# Minibinder substitutions against a Tissierellia methyltransferase

The target is 3-demethylubiquinone-9 3-methyltransferase from Tissierellia, or possibly one domain of it.

Target sequence: MTQMLEVFVEFDGNAKDAFAFYREVFDTDAPQLMRVKDAPAEGTAGMDPEAVMYGSVAIGKTHLMGSDNFTGDYAAPRGMYLSWGSTDADEVDAVWQAFIEAGSTVEMDLGETFWSKKYGILRDPYGIGWMLSLYSPEDAQ

Starting binder: SEEFVRRAVNVLIPIYIKVVRKLKKSDDEKDRKKMKRFLPLIRGLLKMIMSEEEADKIVEEIENN

Predicted starting complex, target first:
Amino acid sequence: MTQMLEVFVEFDGNAKDAFAFYREVFDTDAPQLMRVKDAPAEGTAGMDPEAVMYGSVAIGKTHLMGSDNFTGDYAAPRGMYLSWGSTDADEVDAVWQAFIEAGSTVEMDLGETFWSKKYGILRDPYGIGWMLSLYSPEDAQ
Amino acid sequence: SEEFVRRAVNVLIPIYIKVVRKLKKSDDEKDRKKMKRFLPLIRGLLKMIMSEEEADKIVEEIENN
């Protein structure tokens, strides 16, 4: 197909840790990162060398891109969620637990609803809200 | 990779141009100082994917408009 939707988010100085976490939780290929120290030094005085100027990780079919905020106006995303799901119930449980152990704030406990055997909502410590679901095989089509 | 660097620059440049344009509209001296910081950053990023001459021309256009 010739279309692709991608996600770009800003982080509050913790993008490096966020990308490492998503890699581990979702068992992705290594994220690609351009940190301040990887970019030309021009204009970078006073920036944290480990801060992420640009990063990208593929989670399933979707690329999550991001940057630490260097403009002084960071605000956590509001009014949006990333929706992730798997047909493997053990994977859903493991992903949920990994988010909990990372210190996420639960907005809806992982549990059975009328539309899913496992569904939960949380906000991770990096500022992103997630809907985590067990998909039926039909839903995965 | 070369593709990754090109994507990074293409995503970041518009973000920083928006910041510079906002700061140019400000009467606050602190904002003008911030603008001077971001123009070199834009130049550095552009030079990752184009010649210094091309990057300088783009930065000059941003600064003057």

All structures and outcomes described here are computed predictions, not laboratory measurements.

## Round 1: Y16L, R43Q, G44F

Together, Y16L, R43Q and G44F rank worse than the starting binder, which remains the working design. Originally, binder Tyr16 rests against target Thr71, Arg43 forms a salt bridge with target Glu42, and Gly44 grazes target Pro40 and Glu42. The variant cannot be placed reliably, so the lost charge pair and added bulk at position 44 are only possible explanations.

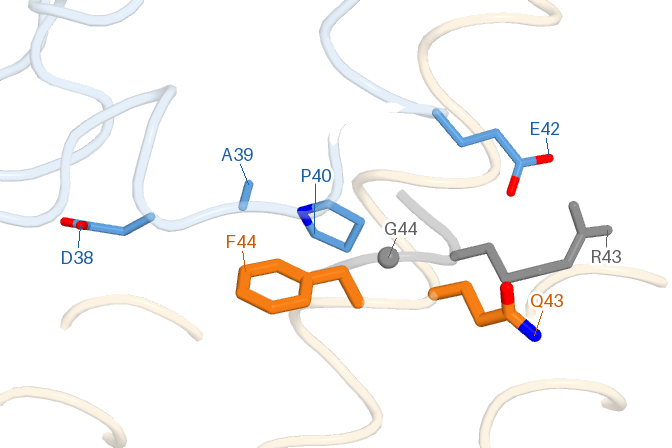
G44F and R43Q near target Asp38, Pro40 and Glu42, with old side chains in gray, new ones in orange and target residues in blue. In every panel, a dashed line is a polar contact in that particular model; the text goes by what most predictions agree on, which may be fewer bonds.

## Round 2: P14R, I17A, L41I

Predicted affinity is higher with P14R, I17A and L41I, and this variant becomes the working design. Binder positions 14 and 17 make no consistent target contact before or after. Ile41 keeps the contact Leu41 had with target Gly43 but loses target Met53. The contacts do not explain the gain. Removing a proline may regularize helix 1, although no substitution is tested alone.

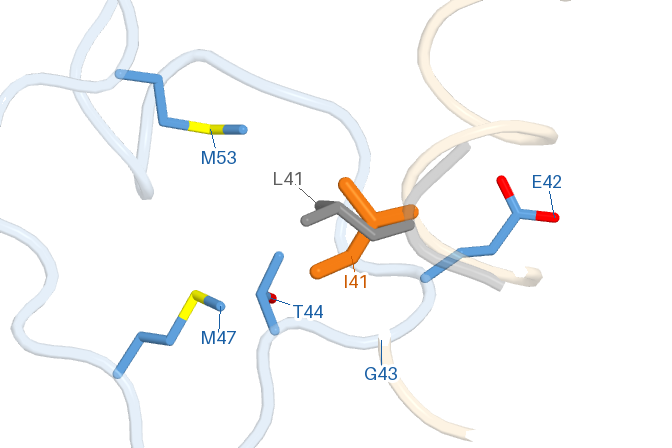
L41I near target Gly43, Met47 and Met53.

## Round 3: F4M, L12A, R43E

F4M, L12A and R43E are predicted to destabilize the complex severely and are discarded. In the working design, binder Phe4 covers target Gln32, Leu33, Met34 and Tyr54, Leu12 meets target Met53, and Arg43 pairs with target Glu42. No dependable binding mode emerges for the variant. Reduced hydrophobic surface and the charge reversal could both contribute.

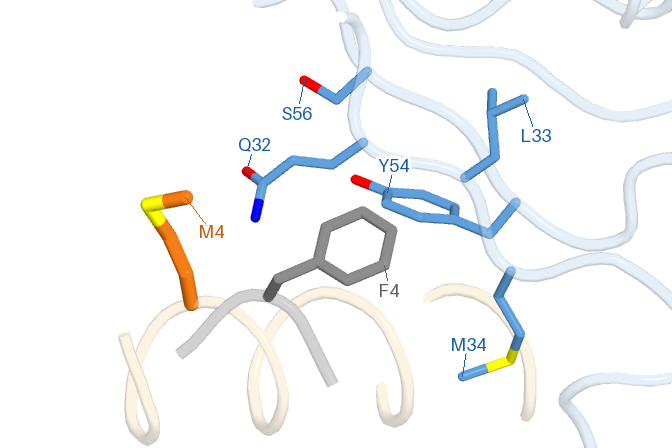
F4M, overlaid on the earlier pose, near target Gln32, Met34 and Tyr54.

## Round 4: A8W

A8W is computed to be strongly unfavorable and is not kept. Binder Ala8, in helix 1, lies against the target strand residues Met34 and Tyr54. With tryptophan, the binder's placement becomes uncertain, plausibly because an indole ring cannot fit where a methyl group sat.

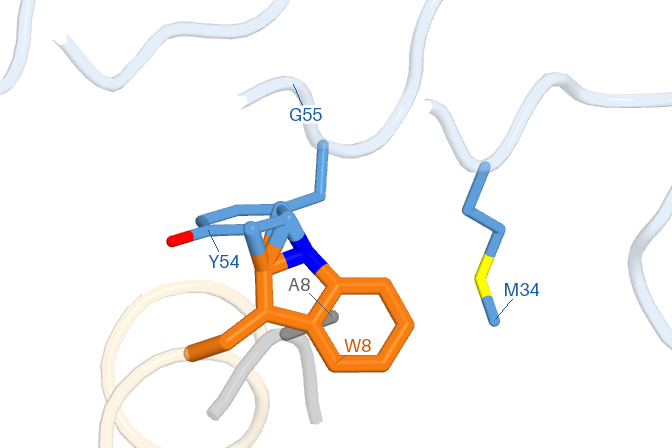
A8W beside target Met34 and Tyr54.

## Round 5: V5T

The predicted effect of V5T is essentially neutral, and the working design keeps valine. Binder Val5 only brushes target Met34, and the similarly shaped but polar threonine makes no persistent contact. This helix 1 position appears peripheral.

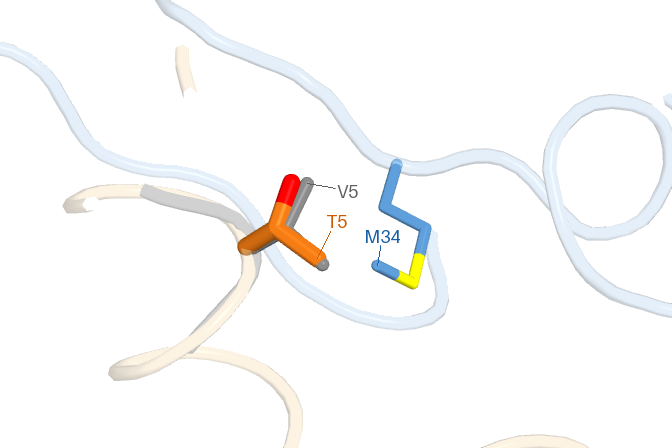
V5T near target Met34.

## Round 6: P40E

P40E ranks better and is carried forward. Binder Pro40, in helix 2, touches target Glu42, whereas Glu40 has no stable partner on the target. The binder repositions: its Arg7 gains contacts with target Glu6 and Tyr54 and a hydrogen bond to target His63. In exchange, binder Phe4, Ala8 and Ile15 lose target Leu33, Met34 and Phe8, respectively. The benefit is probably indirect, perhaps because replacing proline restores a backbone hydrogen-bond donor and lets the helix settle differently.

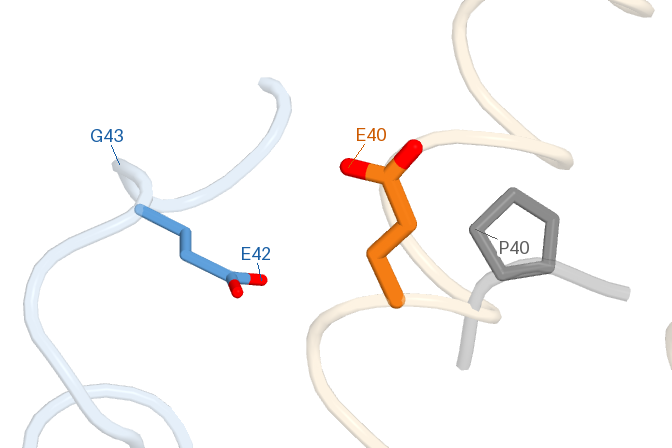
P40E near target Glu42 and Gly43.

## Round 7: A8M

Predicted affinity is much lower with A8M, so alanine stays. Binder Met8 keeps the contact with target Tyr54 and adds target Met34. However, binder Leu12 loses target Met34, and Leu45 trades target Asp38 for Pro40. As with tryptophan, the larger side chain seems to disturb a close fit, despite touching more of the target here than alanine does.

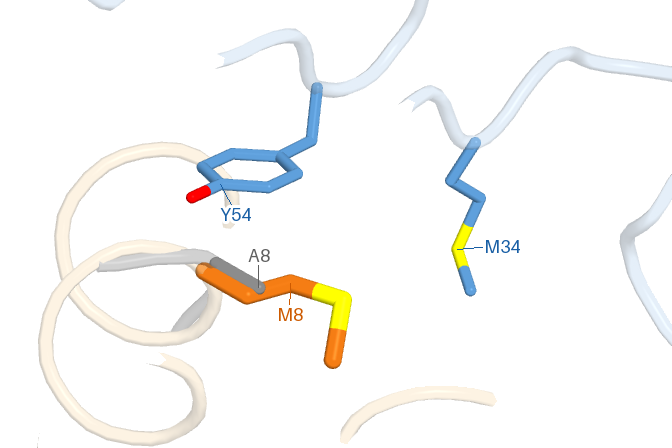
A8M beside target Met34 and Tyr54.

## Round 8: V11N

V11N ranks far worse and is dropped. Like Val11, binder Asn11 contacts target Phe8 and Tyr54, and it adds a hydrogen bond to the backbone of target Met53. That bond probably cannot repay the cost of desolvating an amide between aromatic rings. Binder Leu12 also loses target Met34, Ile15 and Ile42 lose target Met53, and Glu3 approaches the like-charged target Glu6.

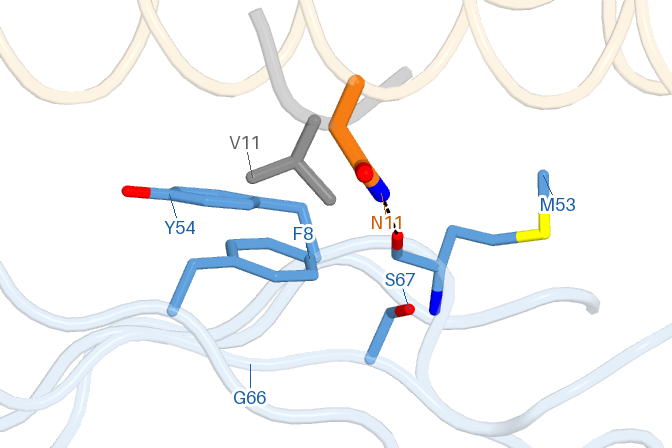
V11N near target Phe8, Met53 and Tyr54.

## Round 9: R7Y

R7Y has a large negative predicted effect, and arginine is retained. Binder Arg7 lies along target Tyr54 and Met65, forms a salt bridge with target Glu6 and hydrogen-bonds to target His63. Tyrosine keeps the first two contacts and hydrogen-bonds to Glu6, but loses the charge pair and His63. Binder Glu3 again comes close to target Glu6. The site appears to need positive charge as well as nonpolar surface.

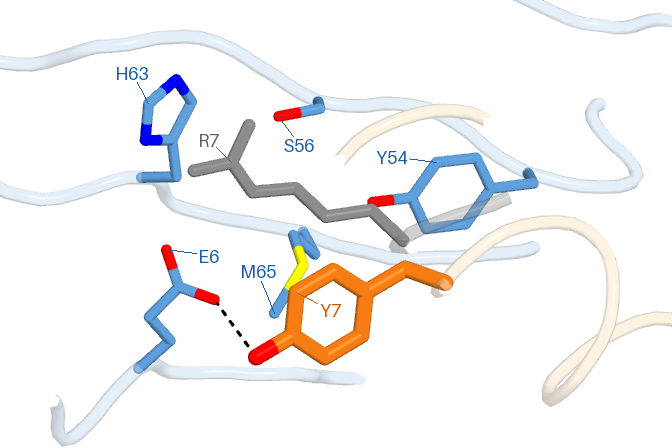
R7Y among target Glu6, Tyr54, His63 and Met65.

## Round 10: R14K

R14K is computed to be unfavorable and is not adopted. In the current pose, binder Arg14 reaches the target, lying against Phe8 and Glu10 and forming a salt bridge with the latter. Lysine preserves the bridge and the Phe8 contact but fits less closely against Glu10, while binder Ile42 loses target Met53. Arginine's broad guanidinium group may offer a fit that charge alone does not.

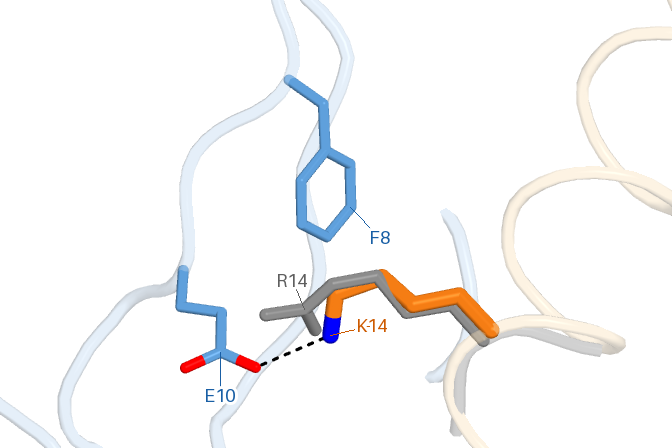
R14K beside target Phe8 and Glu10.

## Round 11: R6Y

With R6Y, predicted affinity is far lower, and the working design is unchanged. Binder Arg6 forms a second salt bridge to target Glu6, while tyrosine finds no lasting contact. Together with R7Y, this suggests that the acidic loop residue favors having both arginines nearby.

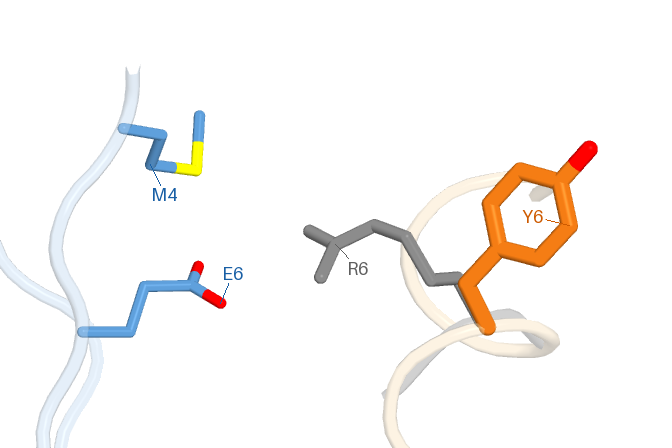
R6Y near target Met4 and Glu6.

## Round 12: F38Y, I41L, I42L

The helix 2 substitutions F38Y, I41L and I42L rank far worse as a set and are discarded. Binder Phe38 sits among target Met47, Met53 and Phe70, whereas Tyr38 hydrogen-bonds to the Phe70 backbone and touches target Thr71. Binder position 41 exchanges target Ala39 and Thr44 for Gly43 and Met53, and position 42 loses target Met53. The binder shifts, and its Arg7 loses the Tyr54 contact and His63 hydrogen bond on the target. This rearrangement may explain the decline, but it cannot be assigned to one substitution.

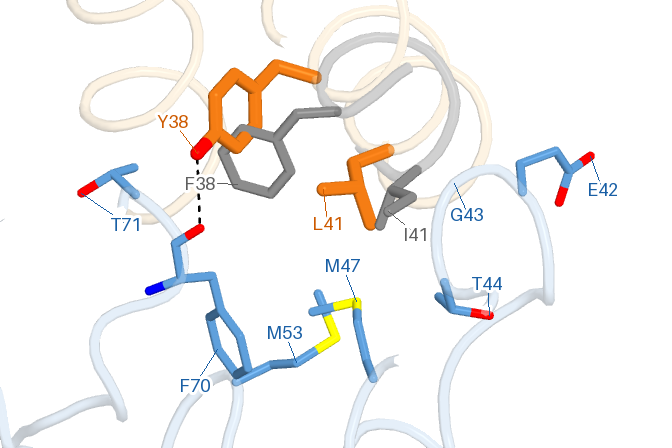
I41L and F38Y near target Gly43, Met53, Phe70 and Thr71, with the old binder overlaid on the new pose.

## Round 13: F4L, R7F, E40R

F4L, R7F and E40R are predicted to destabilize the complex greatly, and none is kept. Binder Phe4 contacts target Gln32, Met34 and Tyr54, but Leu4 only skims the surface. Phe7 retains just target Met65 from the Arg7 network, while Arg40 newly touches target Glu42. The binder moves, and its Val11 and Leu12 lose hydrophobic contacts. Removal of the position 7 charge is a likely contributor, given R7Y.

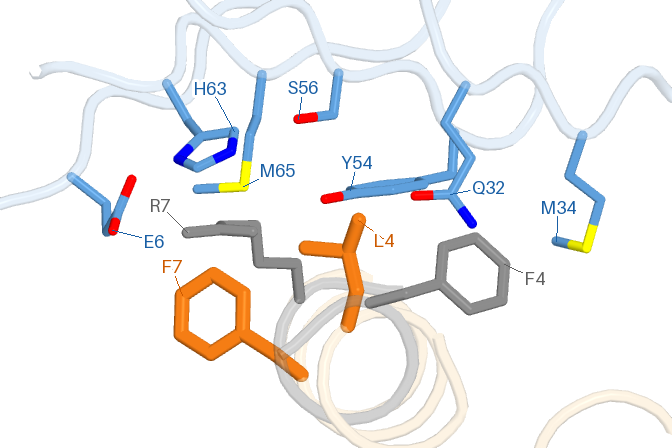
R7F and F4L near target Glu6, Gln32, Tyr54, His63 and Met65.

## Round 14: A8V, K18W, G44F

The predicted effect of A8V, K18W and G44F is strongly negative, so the working design stands. Beforehand, binder Ala8 touches target Tyr54, Gly44 lies near target Pro40, and Lys18 forms salt bridges with target Glu10 and Asp73 and a hydrogen bond with target Thr71. The variant has no well-defined placement. Crowding at position 8 would fit earlier rounds, but the lost lysine or the bulky Phe44 could also matter.

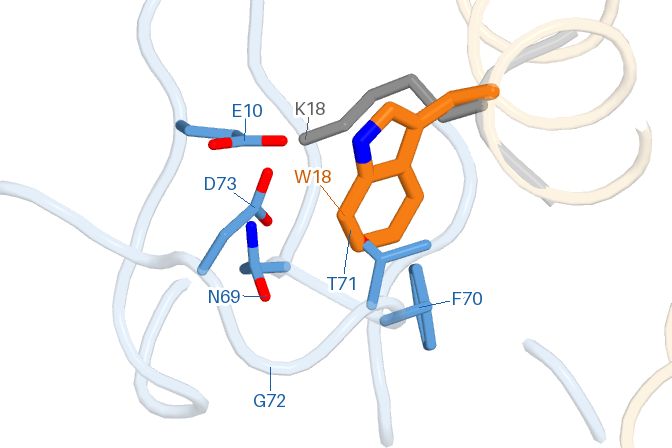
K18W, overlaid on the earlier pose, near target Glu10, Thr71 and Asp73.

## Round 15: F4L, R6P, K18N

The combination of F4L, R6P and K18N is computed to be highly unfavorable and is set aside. Binder Leu4 keeps only target Gln32, while Pro6 and Asn18 lose the salt bridges of the residues they replace. Binder Arg7 also leaves target Tyr54, and Leu12 leaves target Met34 and Met53. Proline may distort helix 1 as well, but the separate costs are unresolved.

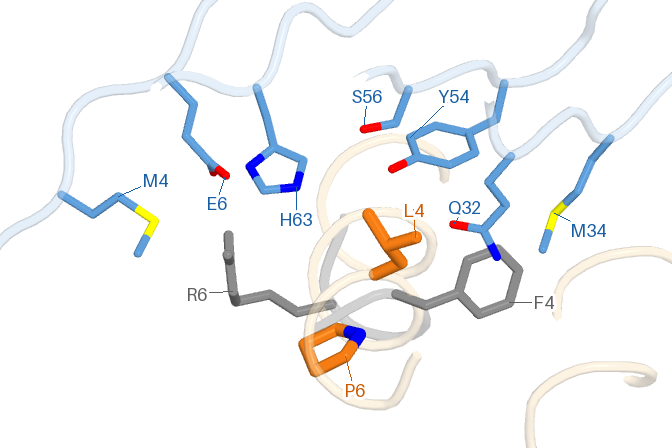
F4L and R6P near target Glu6, Gln32, Met34 and Tyr54.

## Round 16: F4I, R14V, G44N

Predicted affinity is much lower with F4I, R14V and G44N, which are not carried forward. Binder Ile4 reaches only target Gln32, Val14 keeps target Phe8 but loses the Glu10 salt bridge, and Asn44 lacks the faint contact glycine made with target Pro40. A new salt bridge between binder Lys22 and target Asp73 apparently cannot offset the combined losses, which again include Arg7 and Leu12 contacts on the binder.

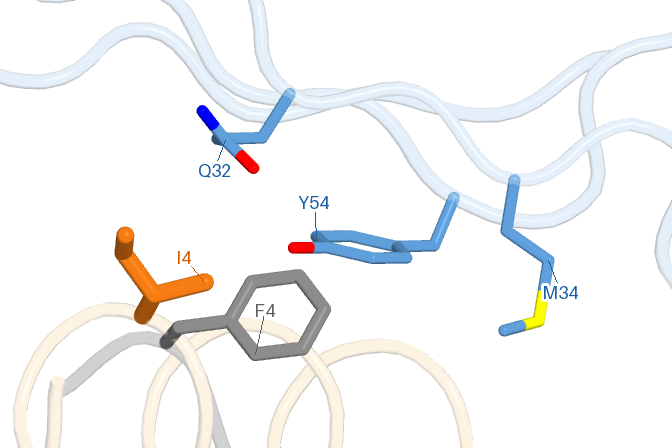
F4I near target Gln32, Met34 and Tyr54.

## Round 17: F38L

F38L is predicted to stabilize the complex and joins the working design. Binder Leu38 keeps the contacts with target Met47 and Phe70 while giving up target Met53. Binder Arg37 and Ile41 both gain contact with target Met47. The smaller, still hydrophobic side chain may let helix 2 close more snugly around this loop methionine.

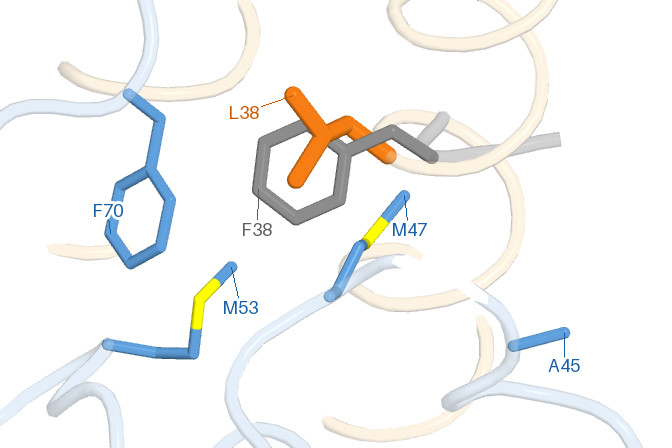
F38L among target Met47, Met53 and Phe70.

## Round 18: M48L

M48L ranks about the same, and methionine is kept. Binder Met48 lightly touches target Asp38 and Pro40, and leucine is similarly marginal against target Met34 and Asp38. Either residue seems acceptable at this edge of the interface.

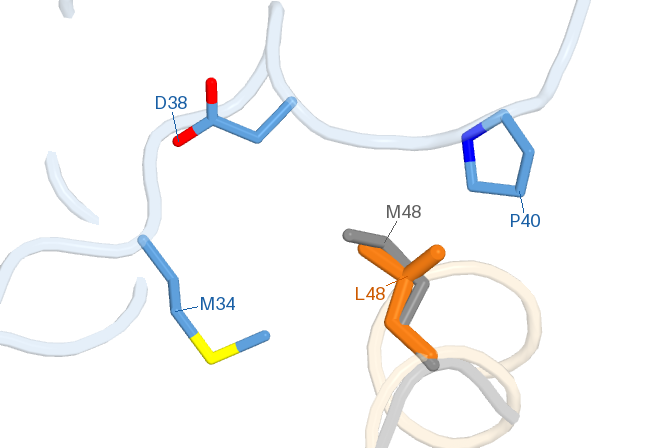
M48L near target Met34, Asp38 and Pro40.

## Final design

The best design overall is the round 17 variant, which carries P14R, I17A, F38L, P40E and L41I. It ranks far better than the starting binder, and its interface is predicted with confidence.

Final binder: SEEFVRRAVNVLIRIYAKVVRKLKKSDDEKDRKKMKRLLEIIRGLLKMIMSEEEADKIVEEIENN

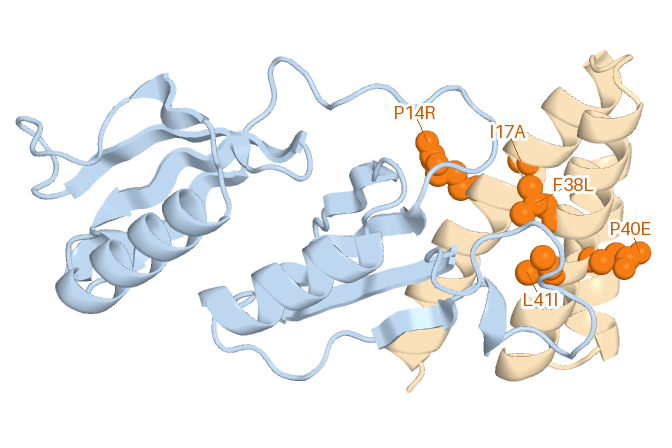
The final complex, with the target in pale blue, the binder in pale orange and side chains that differ from the start as orange spheres.

## What the predictions favor

On helix 1, the predictions favor a close hydrophobic fit against the target's strand residues Phe8, Met34, Met53 and Tyr54, supplied by binder Phe4, Ala8, Val11, Leu12 and Ile15. Position 8 should stay small and position 11 nonpolar. An aromatic ring appears preferable at position 4, although its replacements are tested only in combinations.

Around this patch, positive side chains are favored. Binder Arg6 and Arg7 pair with target Glu6, and Arg7 also bonds to target His63. Binder Arg14 pairs with target Glu10, where it ranks better than lysine. Binder Lys18 bridges target Glu10 and Asp73, though it is never varied alone.

On helix 2, the favored design places aliphatic residues at positions 38, 41, 42 and 45 against a surface that includes target Ala39, Met47, Met53 and Phe70. Leucine is preferred to phenylalanine at 38, and glutamate to proline at 40. Binder positions 5 and 48 tolerate the conservative changes tried.

The predictions argue against enlarging Ala8, placing an amide at position 11 and exchanging the charge-paired arginines for neutral residues. Every variant that replaces binder Gly44 also ranks worse, but always alongside other substitutions.